The target was a bacterial protein containing a DUF5069 domain, and the binder was a helical minibinder of 70 residues.

Target sequence: MQVNGLRSPFQKGSGLYHFSRMLDKIRLHQAGQLPEEYHPNFGLRAGLDGHLCGFLGVEHADVYERVRQGGSDDEVAEWCFQRGLRPSKMQLRIWNEFARKFGWNDIAAKFLARMKQEDGLEHRTDIVTAFELIDLREGREGESPNET

Starting binder sequence: SKLIVQAMADFFGMSEEEAARIFSGIKTEAGLRALIAKAENKPPLDDEEELDKALLIKVLKKEIIKRRRQ

All structures and changes in binding described here were computed, and none was measured. The site comprised a target helix bearing K110, F111, R114, M115, Q117 and E118, together with nearby P40, I107 and the L44–A46 loop. The binder's fourth helix lay across this surface, with L51 and L55 against F111, while its first helix approached R114 through L3, Q6 and D10. Each mutant was made from, and compared with, the best design available at the time, termed the working design.

With L55M, binding was expected to increase greatly over the starting design. The leucine had rested against the target's F111 and R114, and methionine kept both while also reaching M115. Its longer, unbranched side chain probably fitted this largely nonpolar patch more closely. The binder's L51 also gained contact with the target's I107. This mutant became the working design.

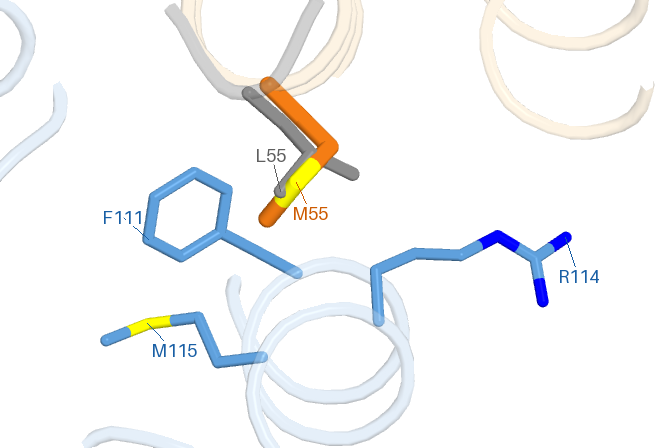
L55M beside target residues F111, R114 and M115, with the old side chain in gray, the new one in orange and the target's residues in blue. Dashes in these pictures mark polar contacts in a single prediction; the discussion ignores those that don't recur across predictions.

When K58A was applied, predicted binding stayed about flat. The lysine had formed salt bridges with the target's E37 and E118 but also lay near the like charge of R137, whereas alanine retained only the contact with P40. Attraction and repulsion may have roughly cancelled. The working design was unchanged.

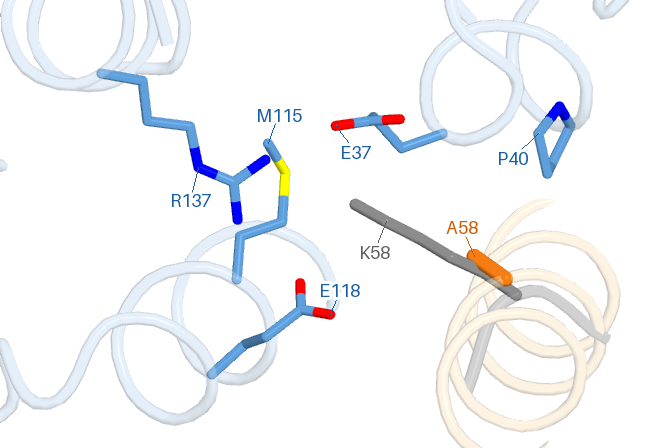
K58A with target residues E37, P40, E118 and R137.

The A7M/A54G/K58A mutant was modelled to bind less strongly than the working design. It adopted a different pose, in which M7 grazed the target's K110 and A58 lay against L44 and F111. Glycine at 54 kept little of the alanine's contact with L44 and may have loosened the helix, although its share of the loss could not be separated.

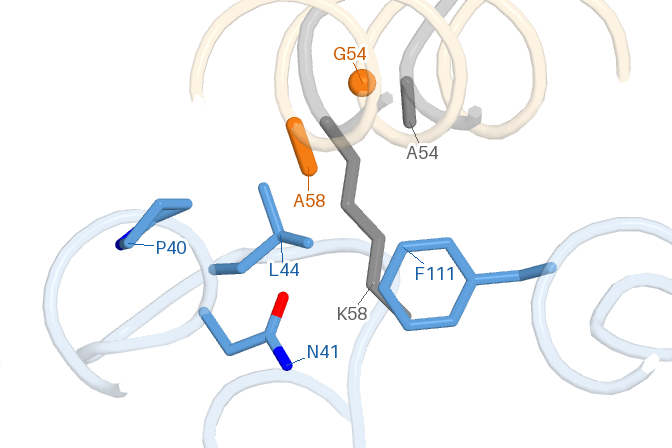
K58A and A54G with target residues P40, L44 and F111, the old binder laid onto the new pose.

A7M alone gave a probable loss in predicted affinity. The alanine had made no persistent contact, and methionine now leaned on the target's R114. The binder's Q6 lost its packing against that arginine, while D10 and D52 gained salt bridges. These mixed changes did not clearly explain the loss, and the mutation was not retained.

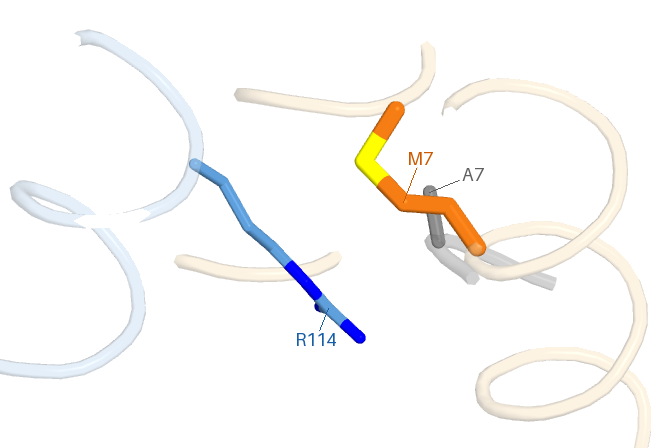
A7M with target residue R114.

For Q6L/D47E/K62R, the computed strength of binding shrank sharply, and the binder could not be placed reliably. Q6 had hydrogen-bonded to the target's Q117, which a leucine side chain cannot do. D47 had rested on A46 and I107, and K62 had paired with E37 and E118. Both replacements kept their charge but changed its reach, so any of the mutations could have contributed.

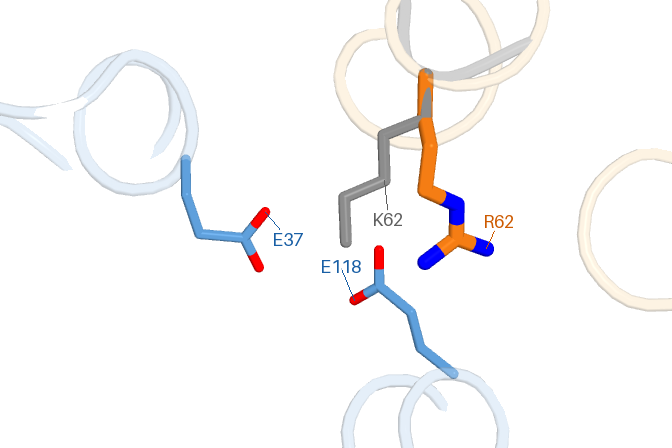
K62R with target residues E37 and E118, the mutant laid onto the earlier design's pose.

Q6F/E50Q/L51F was expected to weaken binding severely, and no dependable complex emerged. The mutations removed the hydrogen-bonding group facing the target's Q117, neutralized a glutamate that had bonded to the backbone of R45 and A46, and enlarged the leucine lodged among A46, I107, A108 and F111. Their effects could not be told apart.

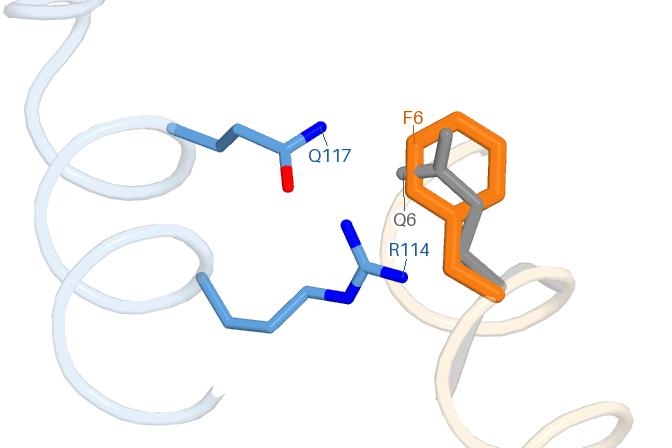
Q6F with target residues R114 and Q117, the mutant laid onto the earlier design's pose.

With D10F/E48D/K58L, binding was expected to fall far below that of the working design, and the pose was uncertain. D10 and E48 had formed salt bridges with the target's R114 and K110, respectively. Phenylalanine could not supply the first, and the shorter aspartate may have strained the second. Since K58 had already proved dispensable, the changes to the acidic residues were plausible causes.

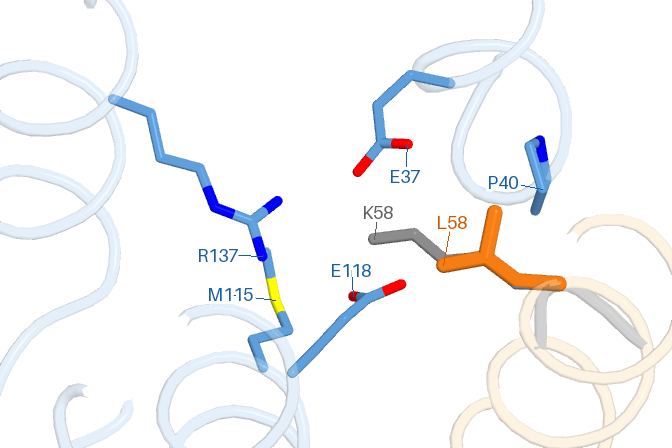
K58L with target residues E37, P40, E118 and R137, the mutant laid onto the earlier design's pose.

When L51F was applied alone, predicted binding went down steeply, leaving no well-defined arrangement of the chains. Leucine had occupied the hydrophobic pocket formed by the target's A46, I107, A108 and F111. A rigid ring suited that chemistry but was perhaps too large for the way this working design sat on the target.

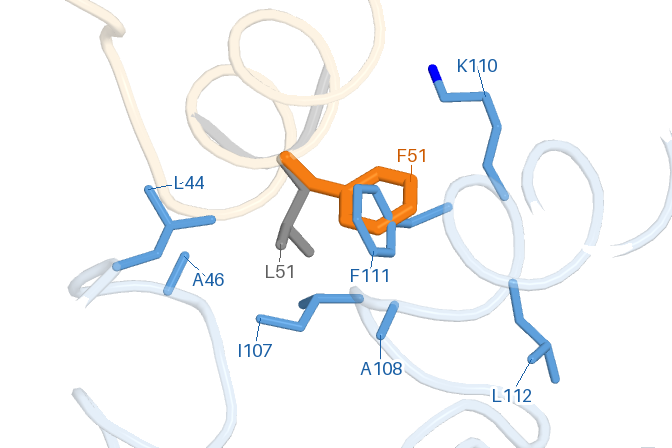
L51F with target residues A46, I107, A108 and F111, the mutant laid onto the earlier design's pose.

The D52N/M55F/K58L mutant was modelled to bind more strongly. N52 exchanged the aspartate's salt bridge to the target's K110 for a hydrogen bond to R114. F55 kept the methionine's contacts and extended to E118, while L58 lay against M115 and no longer held a positive charge near R137. Broader nonpolar coverage may have outweighed the lost salt bridges and the loss of Q6's bond to Q117. All three mutations entered the working design.

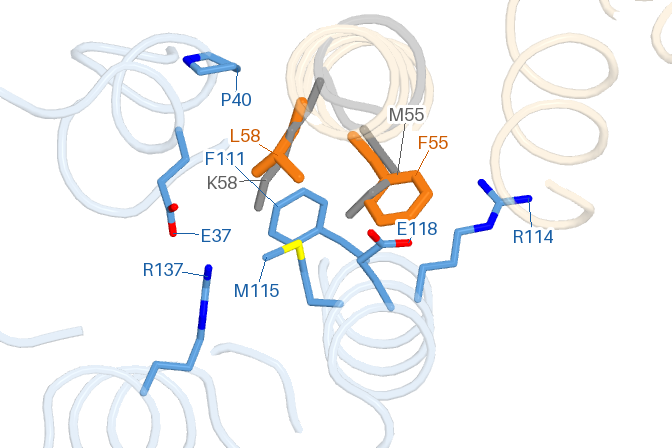
M55F and K58L with target residues F111, R114, M115, E118 and R137.

F55M/L58A/V59Q gave a probable further gain in predicted affinity. Methionine returned to the target's F111, R114 and M115, A58 touched P40 instead of M115, and Q59 hydrogen-bonded to E118, against which valine had merely rested. The binder's L3 and Q6 regained contact with R114, and Q6 its bond to Q117. Smaller side chains at 55 and 58 may have let the first helix settle back, although no mutation was isolated. The working design now carried N52, M55, A58 and Q59.

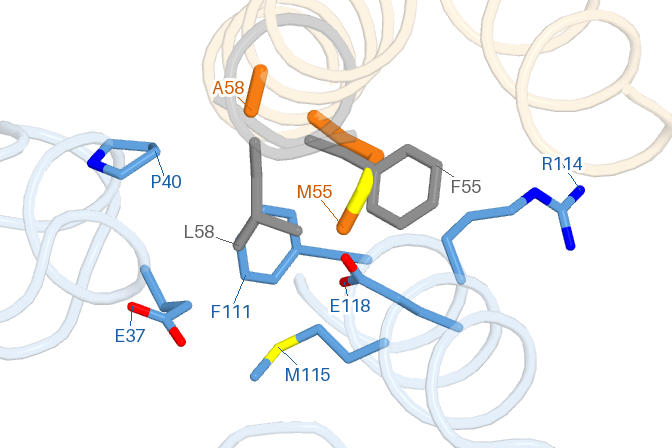
F55M and L58A with target residues P40, F111, R114 and M115.

For D47F/N52F/A54F, the computed strength of binding dropped greatly, and no credible pose was obtained. D47 had formed a salt bridge with the target's R45, N52 had only brushed K110 and F111, and A54 had sat against L44. Three new rings on one helix removed that charge pair and probably crowded the interface.

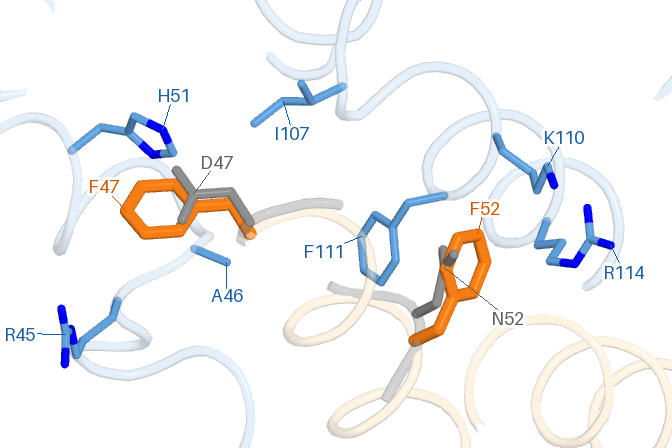
D47F and N52F with target residues R45, A46, K110 and F111.

Q6N/E50R/K62I was expected to weaken binding greatly, and the binder's position was unresolved. E50 had paired with the target's R45, so arginine would set like charges side by side. Isoleucine could not replace K62's salt bridge to E118, and asparagine shortened the side chain that had reached Q117.

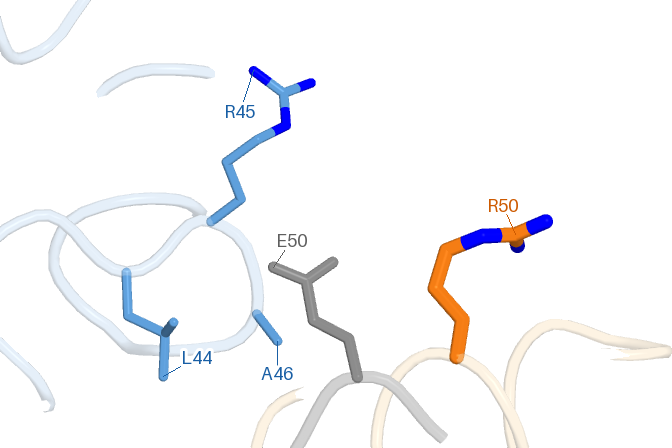
E50R with target residues L44, R45 and A46.

With Q6N/D47E/N52A, binding was expected to decrease markedly. A pose was retained, in which N6 still touched the target's R114 but no longer bonded to Q117, and E47 touched A46 without pairing with R45. A52 rested on F111, while the binder's M55 lost contact with M115. New salt bridges from D10 and E48 to K110 did not compensate, suggesting that side-chain length mattered even where chemistry was conserved.

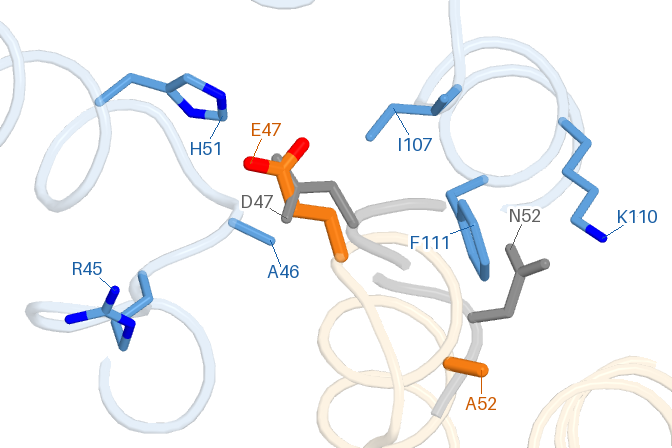
D47E and N52A with target residues R45, A46, K110 and F111.

When D10P/A54L/Q59L was applied, predicted binding went down sharply, with no trustworthy placement of the binder. Proline removed the salt bridge to the target's R114 and probably distorted the first helix. Leucine at 54 added bulk against L44, and leucine at 59 could not hydrogen-bond to E118.

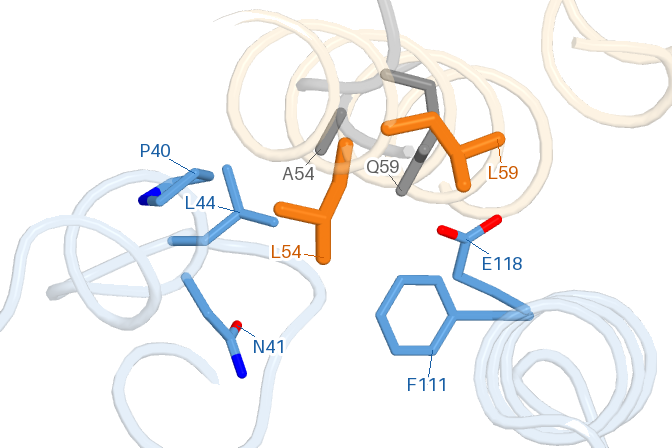
A54L and Q59L with target residues L44, F111 and E118.

The A7M/D10G/E50D mutant was modelled to bind far less strongly, and its pose was unreliable. A7 had only skimmed the target's R114. Glycine removed D10's salt bridge to that arginine, while aspartate shortened the side chain that had lain along L44, R45 and A46. Both replacements also favor helices less than the originals, which may have added to the loss.

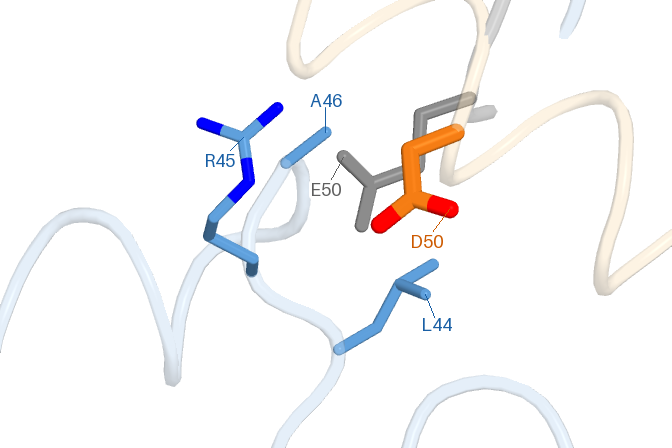
E50D with target residues L44, R45 and A46, the mutant laid onto the earlier design's pose.

Q6Y/E48K/E50S gave what was probably a large loss in predicted affinity, without a convincing complex. Tyrosine put a bulky ring where glutamine had bonded to the target's Q117. E48, previously against I107, became positive near K110, and serine abolished the salt bridge to R45. The loss of negative charge plausibly suited this basic stretch poorly.

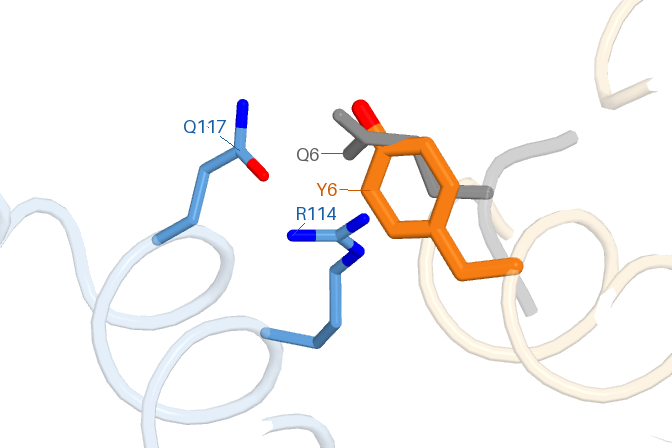
Q6Y with target residues R114 and Q117.

For L3F/D47S/L51P, the computed strength of binding fell steeply, and the model settled on no clear pose. L3 had lain against the target's R114, Q117 and E118, and D47 had paired with R45. Besides enlarging the former and neutralizing the latter, the mutant replaced the pocket-filling L51 with proline, which probably both underfilled the pocket and disrupted the helix.

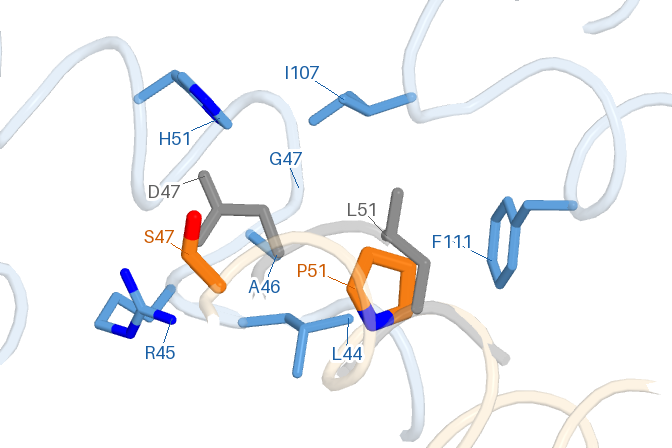
L51P and D47S with target residues R45, A46, I107 and F111, the mutant laid onto the earlier design's pose.

A7M/L51F/R69K was expected to improve binding. The pose shifted, and F51 kept the leucine's pocket contacts while also reaching the target's F102. M7 lay against F111, where alanine had only skimmed R114, and K69 formed a salt bridge with E37, where arginine had made no lasting contact. A7M and L51F had each been unfavorable alone in an earlier working design. The intervening changes at 52, 58 and 59, or the new mutations acting together, may have permitted a pose that accommodated them. All three were retained.

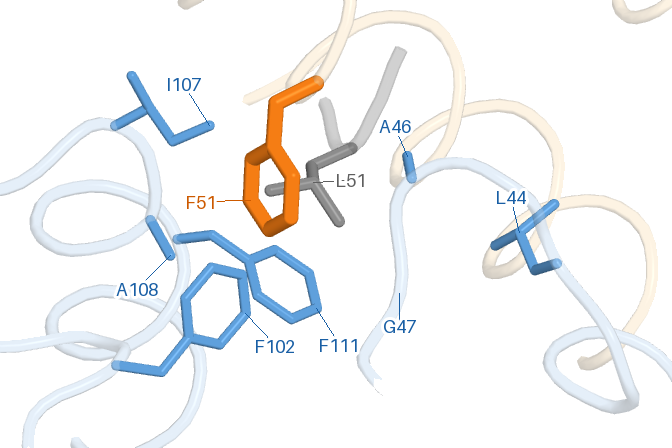
L51F with target residues A46, F102, I107, A108 and F111.

This mutant was the best design overall. It differed from the start by A7M/L51F/D52N/L55M/K58A/V59Q/R69K, had a confidently modelled interface, and was predicted to bind far more strongly.

Final binder sequence: SKLIVQMMADFFGMSEEEAARIFSGIKTEAGLRALIAKAENKPPLDDEEEFNKAMLIAQLKKEIIKRRKQ

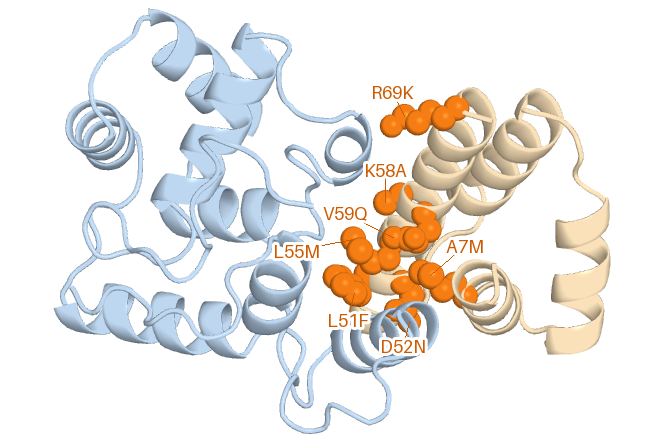
The final complex, with the target in pale blue, the binder in pale orange and side chains that differ from the start as orange spheres.

Taken together, the predictions favored a hydrophobic center built around the target's F111. Methionine at binder position 55 gave the only gain traceable to a single mutation. Position 51 called for a large nonpolar side chain in the pocket of A46, I107 and A108, with phenylalanine there and methionine at 7 favored only in the final combination. Alanine sufficed at 58, where it joined K61, K62 and I65 around the target's P40.

Around this center, the predictions favored L3 against the target's R114, M115 and E118, glutamine at 6 to reach Q117, acidic residues at 10 and 48 facing R114 and K110, and lysine at 69 facing E37. Mutants that altered Q6, D10, D47, E48, E50, A54 or K62 all fared worse, though always with other mutations present, and D47, E50 and A54 made no steady contact in the final pose. The changes the predictions most suggested avoiding were proline or glycine within the contacting helices, several added aromatic rings along the fourth helix, and lost or reversed negative charge opposite the target's R45, K110 and R114.